# Fitting a helical minibinder to a bacterial (p)ppGpp synthetase/hydrolase

A surface that mixes leucines and methionines with acidic side chains and exposed backbone poses two problems at once. A binder must cover the nonpolar atoms closely, and it must offer partners to any polar groups that it cuts off from water. Here that surface belongs to the bacterial bifunctional (p)ppGpp synthetase/guanosine-3',5'-bis(diphosphate) 3'-pyrophosphohydrolase, and the binder is a helical protein of 74 residues.

Target sequence: MSTLEKALALAARYHEGQVDRSGQPYILHPLRLMMQLDDPSHQMIALLHDVVEDTPITLKDLEREGFSESVLSVVDLLTHRAEDSYEDYIARLKPNRVARKIKLLDLIDNMDVRRLDHVPDERDWARMQRYQRAWATLNDLPSV

Starting binder: PEAAYRRGILAFMRQILRESEDPTLSVPRYRFQYLALRRLLEINPSPEAAAIVAEFRRRYERAVREDARRRGLA

Predicted starting complex, target first:
């Protein structure tokens, strides 16, 4: 089984049964990101980018699965932890070209209102404002 | 809940199959999409999901043969 196939299998297993805010399978989010990338290592990072953040799985668990340090270092940068402000998290990942590219795709996917099945509430708008500011920062644009 | 989940998987699989009609789709792109479809079939086994994977596989194999011919490989 290739490393890319393993990343897909693990993401599917770890996100099993999880749904997004529109009730759609959560696994479709990392798959949509993977589909926009061509490099196998970038595709593995996209598949795994929320695993450490959203599940009990650790970077050491992923290392034991055979993922390279180059893949896991980017997954680490993409993992937002409670001790970091969201702004510091974005600032830390920004200099890494691969993390920046994948985070931009992540933000665009998370801001896609076409997939919402409900009228956005105040929490939805607050979250989208945070994402738009991050997107602007990663593109070197001033916040509006 | 479970029915909506399964419908979501199938809708995504149908979208991948529709996108494979794009004549500019590269062989590496076909390969990645095929891997995704096989995994989605395992998550949501059904006659329709299997048919989508089978048809996509035929398109992928055709694309591989056409690419090999274009490059002069047998």
């Amino acid at each position: 089984m290739s490393t890319l196939e393993k990343a897909l299998a693990l993401a599917a297993r770890y996100h099993e049964g999880q749904v997004d805010r529109s009730g759609q399978p959560y696994i479709l989010h990392p798959l949509r990101l993977m589909m926009q990338l061509d490099d196998p290592s970038h595709q593995m990072i996209a598949l795994l980018h929320d695993v450490v953040e959203d599940t009990p799985i650790t970077l050491k668990d992923l290392e034991r699965e055979g993922f390279s340090e180059s893949v896991l270092s980017v997954v680490d940068l993409l993992t937002h932890r409670a001790e970091d402000s969201y702004e510091d998290y974005i600032a830390r990942l920004k200099p890494n070209r691969v993390a920046r590219k994948i985070k931009l795709l992540d933000l665009i996917d998370n801001m896609d209102v076409r997939r919402l099945d409900h009228v956005p509430d105040e929490r939805d708008w607050a979250r989208m404002q945070r994402y738009q500011r991050a997107w602007a920062t990663l593109n070197d644009l001033p916040s509006v | 809940p479970e029915a909506a989940y399964r419908r979501g998987i199938l809708a995504f699989m149908r979208q991948i199959l529709r996108e494979s009609e794009d004549p500019t789709l590269s062989v590496p792109r076909y390969r990645f999409q095929y891997l995704a479809l096989r995994r989605l079939l395992e998550i949501n086994p059904s006659p329709e999901a299997a048919a989508i994977v089978a048809e996509f596989r035929r398109r992928y194999e055709r694309a591989v043969r056409e690419d090999a011919r274009r490059r002069g490989l047998a």

All structures and binding effects described here come from computation, not from experiment. Each mutant is made from the best design so far and compared with it, and only edits that improve predicted binding are carried forward.

## Along the second helix

Changing arginine 31 to tyrosine, in the binder's second helix, reduces predicted binding. The arginine only grazes target Ser2, and the tyrosine cannot be placed reliably, so the contacts do not explain the loss.

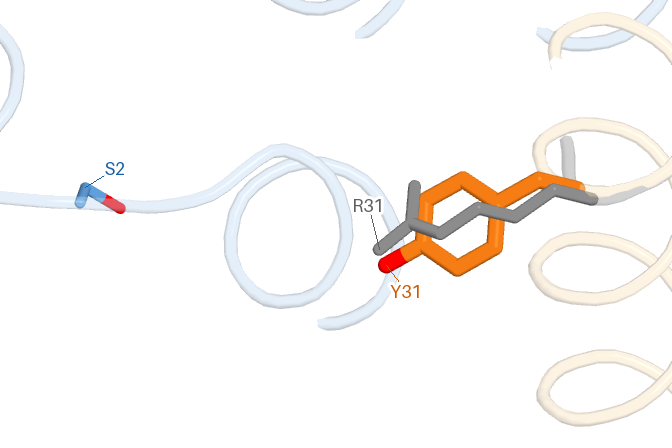
Arginine 31 to tyrosine near target Ser2, with the old side chain in gray, the new one in orange and the target in blue. Throughout, dashed lines are the polar contacts of just the one model drawn; the description keeps to bonds found in a majority of the models.

The mutant with phenylalanine 32 to alanine is predicted to bind far more tightly and becomes the best design so far. The phenylalanine lies against target Gln43, whereas the alanine meets target Met34. Binder Phe12 gains contact with target Met35, binder Ser26 gains a hydrogen bond to target Asp38, and binder Arg29 trades a hydrogen bond to the backbone of target Met35 for one to that of Gln36. Removing the ring probably lets the helix settle into a better fit.

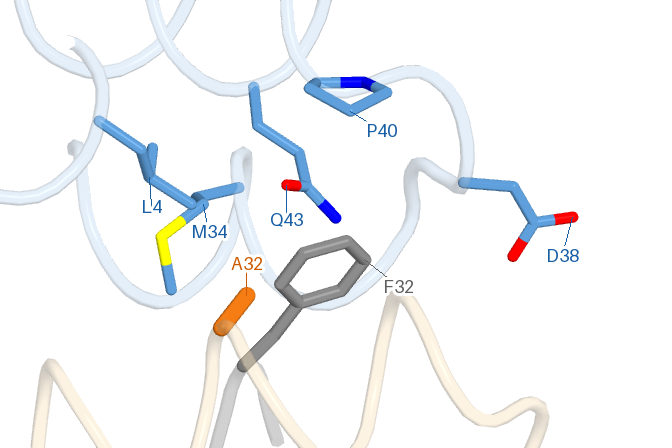
Phenylalanine 32 to alanine, with target Leu4, Met34, Asp38 and Gln43.

With arginine 39 to valine, predicted binding is essentially unchanged. The arginine rests on target Ala9 and Ala12. The valine touches target Leu8 instead, and binder Ala36 picks up target Leu31, so one set of nonpolar contacts seems to replace another.

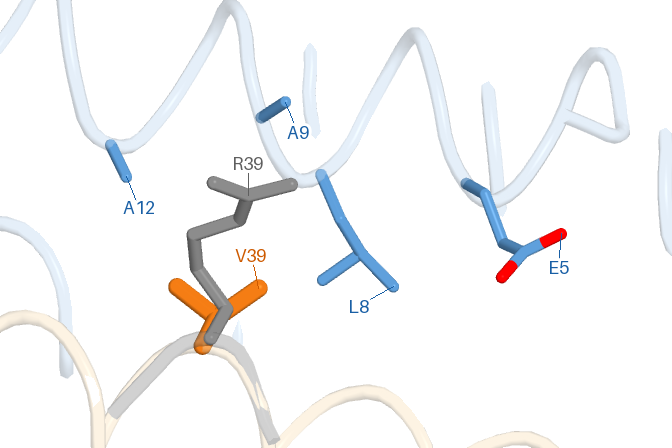
Arginine 39 to valine, with target Leu8, Ala9 and Ala12.

## The target's loops and the rim of the site

Editing tyrosine 5 to valine, in the first helix, reduces predicted binding. The tyrosine spans Gly17, Val19 and Pro25 in a target loop, while valine reaches only Pro25. Added contacts from binder Ala36 and Arg39 apparently cannot make up for the broad ring.

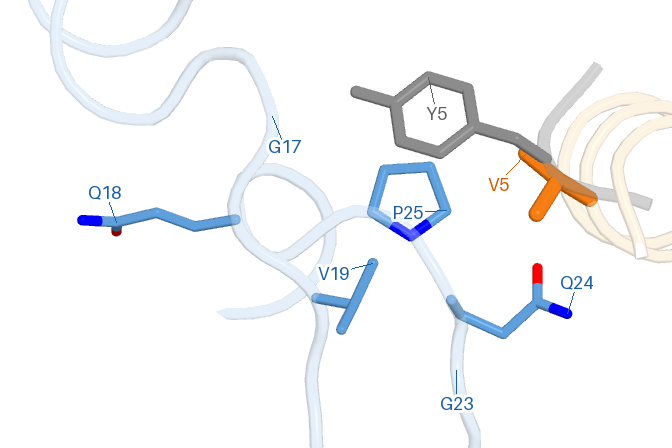
Tyrosine 5 to valine, with target Gly17, Val19 and Pro25.

A mutant combining glutamate 19 to aspartate with arginine 29 to tyrosine is predicted to bind far more weakly. Binder position 19, in the first helix, gives up only a faint contact with target Met35. Binder Arg29, in the second, lies along target Gln36 and Asp38, hydrogen bonding to the backbone of the former and forming a salt bridge with the latter. Tyrosine merely brushes target Met35 and Asp38. The polar losses are the likelier cause, though this pair cannot separate the edits.

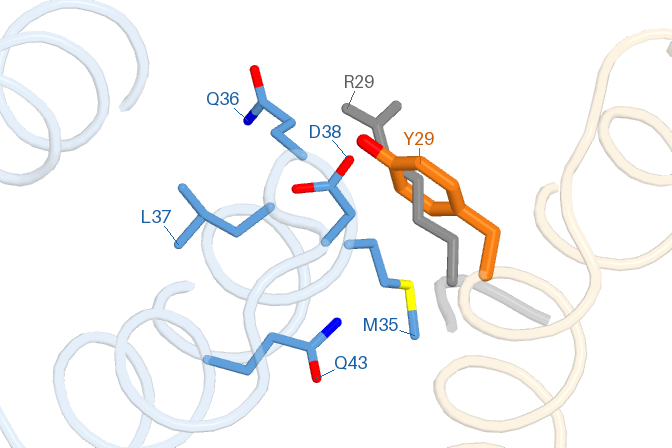
Arginine 29 to tyrosine, with target Met35, Gln36 and Asp38.

Tyrosine 5 to isoleucine, together with arginine 31 to histidine, greatly reduces predicted binding. Like valine, isoleucine keeps target Pro25 but loses Gly17 and Val19. The histidine skims target Leu4, where the arginine skims both Ser2 and Leu4. Either edit may contribute.

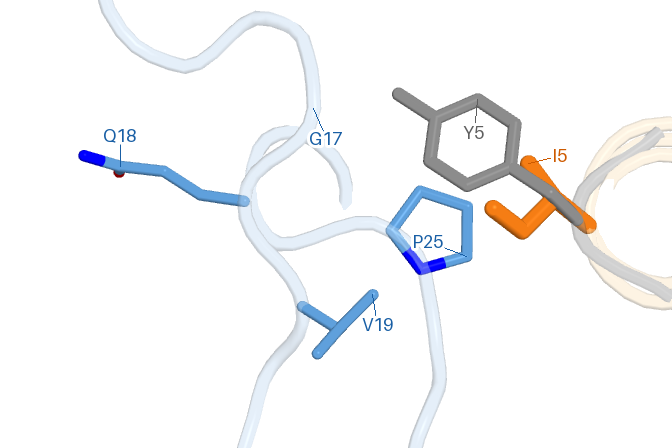
Tyrosine 5 to isoleucine, with target Gly17, Val19 and Pro25.

The mutant carrying glutamine 33 to tyrosine and arginine 38 to tyrosine is predicted to bind more weakly. Both side chains at binder position 33 sit against target Met35, but binder Tyr38 finds no lasting partner in place of the arginine's salt bridge to target Glu5. The cost could come from that lost charge pair or from extra bulk at position 33.

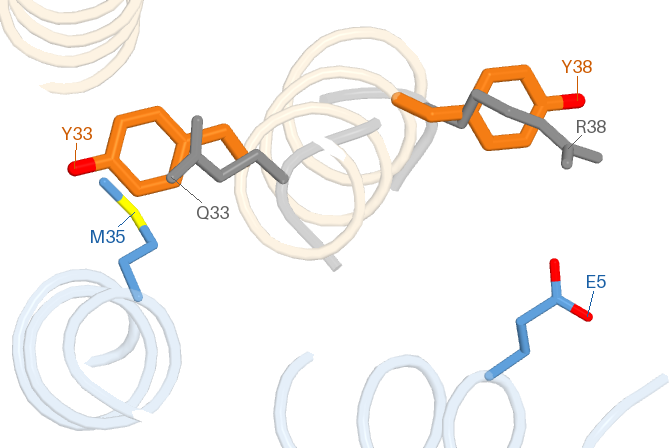
Glutamine 33 to tyrosine and arginine 38 to tyrosine, with target Glu5 and Met35.

Arginine 31 to phenylalanine reduces predicted binding. Light contacts with target Ser2 and Leu4 disappear, and the ring makes no stable ones of its own. Such small changes offer little explanation.

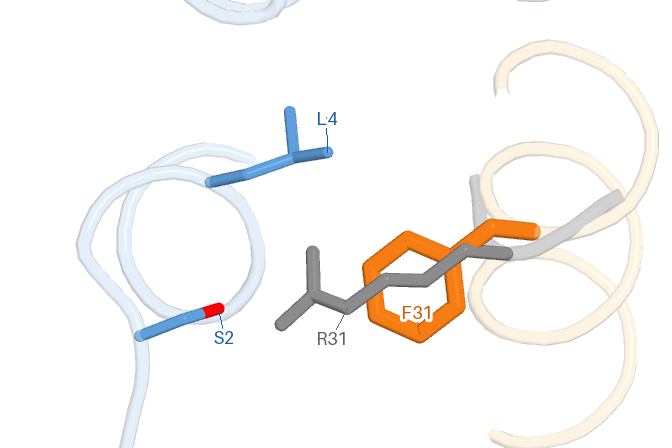
Arginine 31 to phenylalanine, with target Ser2 and Leu4.

With arginine 29 to tyrosine alone, the binder is predicted to bind far more weakly, so the earlier edit at position 19 is not needed for a large loss. The hydrogen bond to target Gln36 and the salt bridge to Asp38 both go. Binder Ser26 also releases target Asp38, and binder Ala32 leaves target Met34. A rigid, neutral ring seems a poor substitute for a flexible, positive side chain that can serve a backbone carbonyl and a carboxylate together.

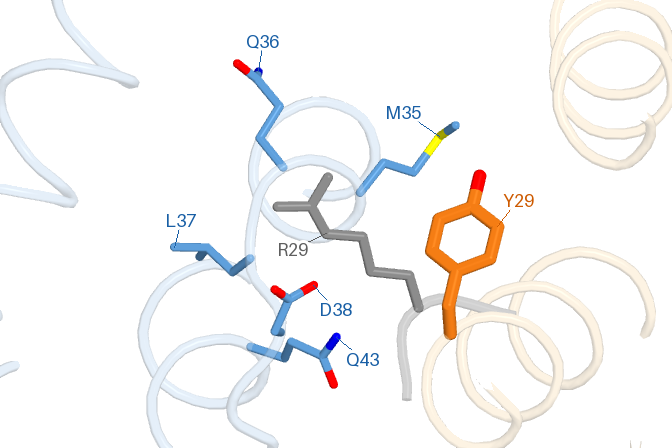
Arginine 29 to tyrosine, with target Met35, Gln36, Leu37 and Asp38.

## The nonpolar face of the target helices

Changing phenylalanine 12 to glycine improves predicted binding, and this mutant becomes the best design so far. The ring, on the first helix, covers target Leu28, Leu31, Arg32 and Met35, while glycine hardly reaches Leu28. However, binder Ala32 gains target Met35, binder Ala36 gains target Leu31, and binder Arg39 gains target Leu8, although the salt bridge from binder Arg38 to target Glu5 is lost.

Glycine usually destabilizes a helix and offers little surface for packing, so the result is unusual. Removing bulk may let the second helix seat better, but some of the same gains appear in weaker mutants, so the explanation is incomplete.

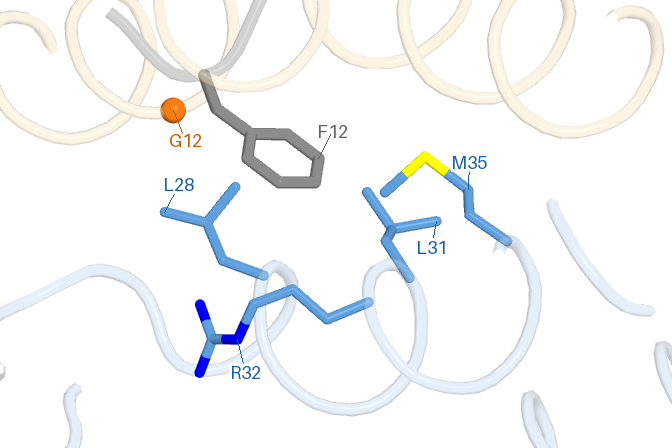
Phenylalanine 12 to glycine, with target Leu28, Leu31, Arg32 and Met35.

Pairing glutamate 2 to serine with arginine 39 to valine leaves predicted binding about the same. Binder position 2, in a loop, has no persistent target contact in either form. The valine keeps target Leu8 but loses Ala9 and Ala12, while binder Arg38 regains its salt bridge.

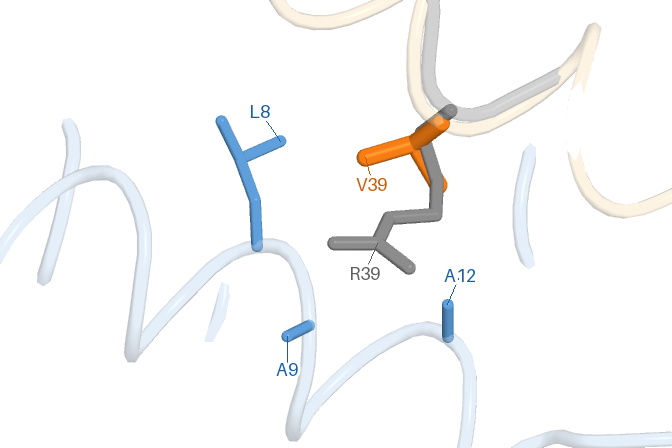
Arginine 39 to valine, with target Leu8, Ala9 and Ala12.

## The third helix and the edge of the interface

The mutant with glutamate 2 to serine and phenylalanine 56 to histidine is predicted to bind more tightly, and both edits join the best design so far. Neither position engages the target steadily, before or after, so the contacts leave the gain unexplained. Ser2 also appears in the preceding neutral mutant, which hints at a role for His56 in the third helix, but that edit is not tested alone.

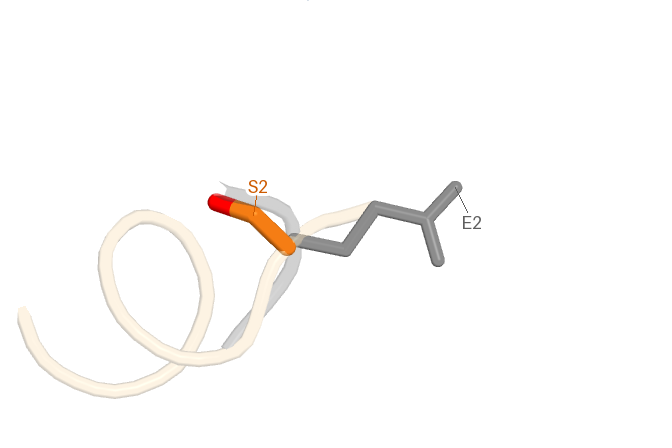
Glutamate 2 to serine, with no target residue near enough to be drawn.

In this background, arginine 31 to tyrosine leaves predicted binding unchanged. A glancing contact with target Leu4 gives way to one with Glu5, and binder Arg38 pairs with that glutamate again. The same edit is unfavorable in the starting design, so its effect appears to depend on the rest of the binder.

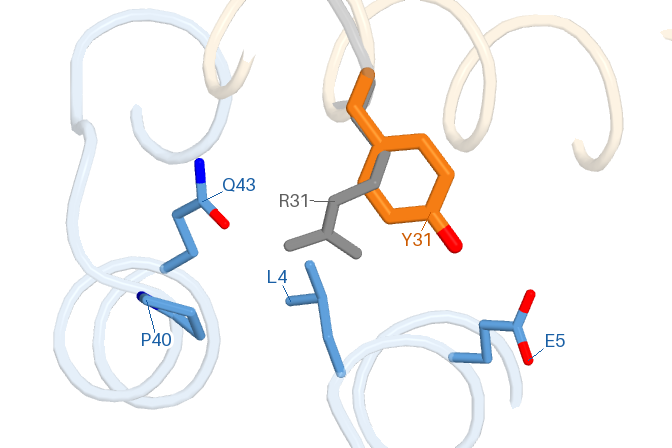
Arginine 31 to tyrosine, with target Leu4, Glu5, Pro40 and Gln43.

Arginine 38 to tyrosine makes no clear difference to predicted binding. In the best design so far, the arginine only brushes target Glu5, so there is probably little to lose when tyrosine fails to engage it. A backbone hydrogen bond between binder Pro28 and target Gln43 also goes, without evident cost.

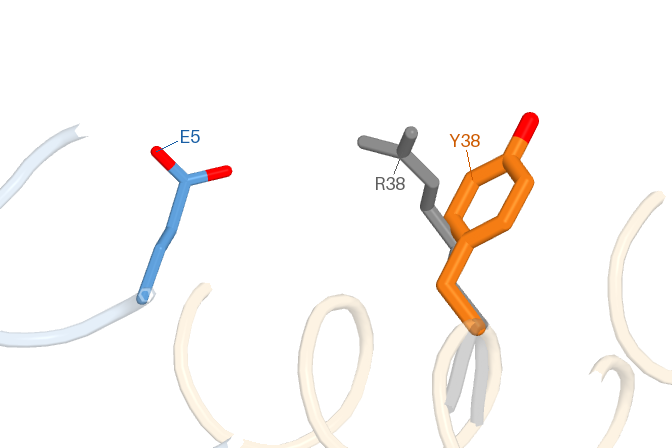
Arginine 38 to tyrosine, with target Glu5.

## Around target Met34 and the flanking loops

Combining glycine 8 to leucine with alanine 32 to tryptophan greatly reduces predicted binding. In the first helix, the leucine settles on target Pro25, which the glycine only approaches. The tryptophan retains target Met34 and Met35, adds Leu4 and Gln43, and hydrogen bonds to Asp38 and the backbone of Leu37. Meanwhile, binder Ser26 loses target Asp38, and binder Pro28 loses target Asp38 and Gln43.

The large ring may wedge this end of the helix away, which would fit alanine's advantage over phenylalanine, although binder Leu8 could share the blame. A side chain can gain contacts while the interface as a whole suffers.

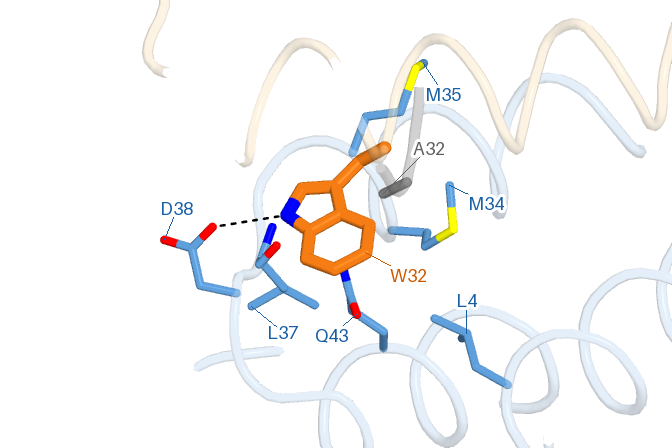
Alanine 32 to tryptophan, with target Leu4, Met34, Met35, Leu37, Asp38 and Gln43.

After the edit of tyrosine 5 to histidine, predicted binding is about the same. Histidine holds target Pro25 but loses Gly17 and Val19, just as valine does, so the contacts do not explain why it is tolerated. A flat ring may suit the proline better than a branched side chain, though the two mutants also differ in background.

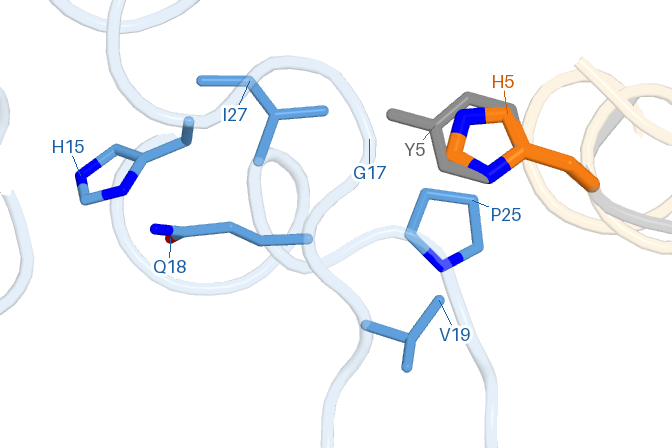
Tyrosine 5 to histidine, with target His15, Gly17, Val19 and Pro25.

The mutant with tyrosine 5 to aspartate and arginine 29 to leucine is predicted to bind more weakly. The short, charged aspartate scarcely meets target Val19 and Pro25. Leucine fits against target Gln36, Leu37 and Asp38 but can form neither the hydrogen bond nor the salt bridge, and binder Ser26 and Pro28 lose their hydrogen bonds too. Both edits plausibly contribute, despite some new contacts farther along the second helix.

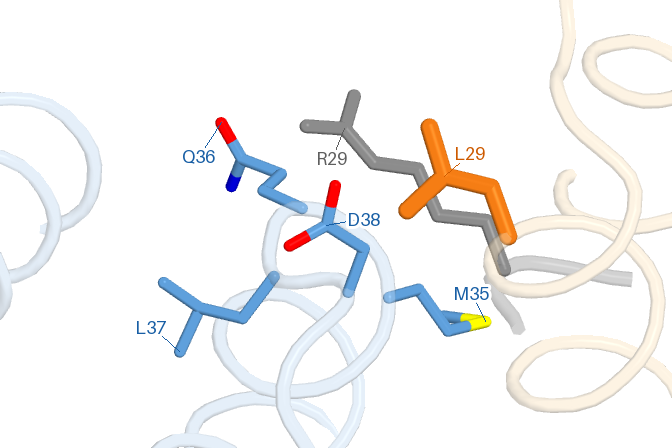
Arginine 29 to leucine, with target Met35, Gln36, Leu37 and Asp38.

Changing arginine 31 to asparagine leaves predicted binding unchanged. Both side chains just reach target Leu4, and binder Arg38 recovers its salt bridge to target Glu5 with no apparent benefit.

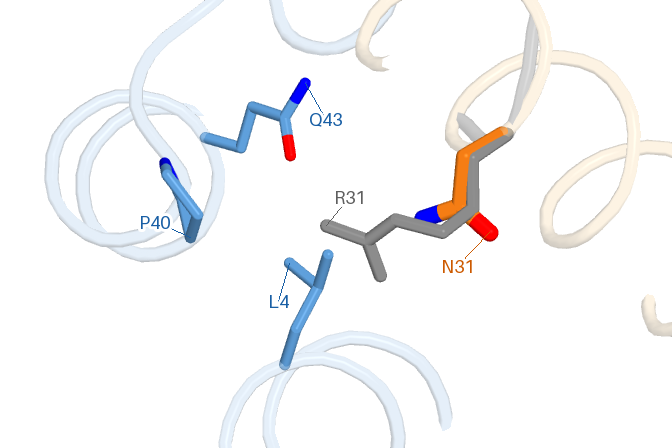
Arginine 31 to asparagine, with target Leu4, Pro40 and Gln43.

## The interface as a whole

The best design overall carries glutamate 2 to serine, phenylalanine 12 to glycine, phenylalanine 32 to alanine and phenylalanine 56 to histidine. It is predicted to bind far more tightly than the starting design, and its interface is modelled with confidence.

Final binder: PSAAYRRGILAGMRQILRESEDPTLSVPRYRAQYLALRRLLEINPSPEAAAIVAEHRRRYERAVREDARRRGLA

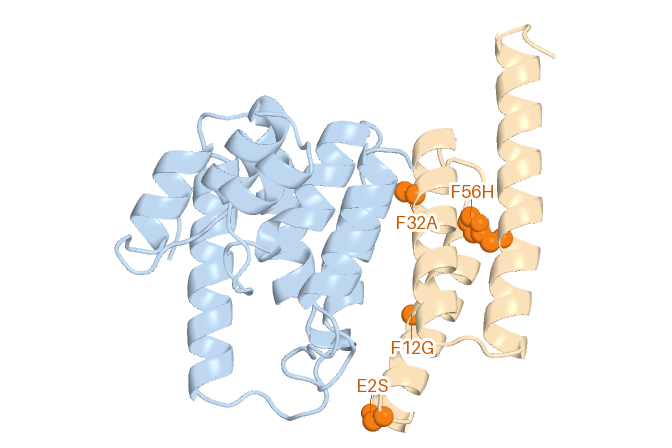
The whole final complex, with the target in pale blue, the binder in pale orange and the side chains that differ from the start as orange spheres.

The predictions favor a binder whose second helix lies snugly across the target's nonpolar face. Binder Ala32, Gln33 and Ile16 cover the patch formed by target Met34 and Met35, and binder Ala36 and Leu40 cover that formed by target Leu28 and Leu31. Binder Leu35 and Arg39 follow the target helix from Leu4 to Ala12, with valine also tolerated at position 39. Small residues are preferred at two binder positions, alanine at 32 and glycine at 12.

Beside this face, the predictions favor arginine at binder position 29, where it engages the backbone of target Gln36 and shares target Asp38 with binder Ser26. They also favor a flat ring, tyrosine or histidine, at binder position 5 against target Pro25. Binder positions 31 and 38 tolerate the substitutions tried in the final background, while Ser2 and His56 help as a pair without steady target contacts. The choices to avoid, on these predictions, are bulky aromatics at binder positions 12 and 32, a branched aliphatic side chain at 5, and giving up the charge and hydrogen bonding of Arg29.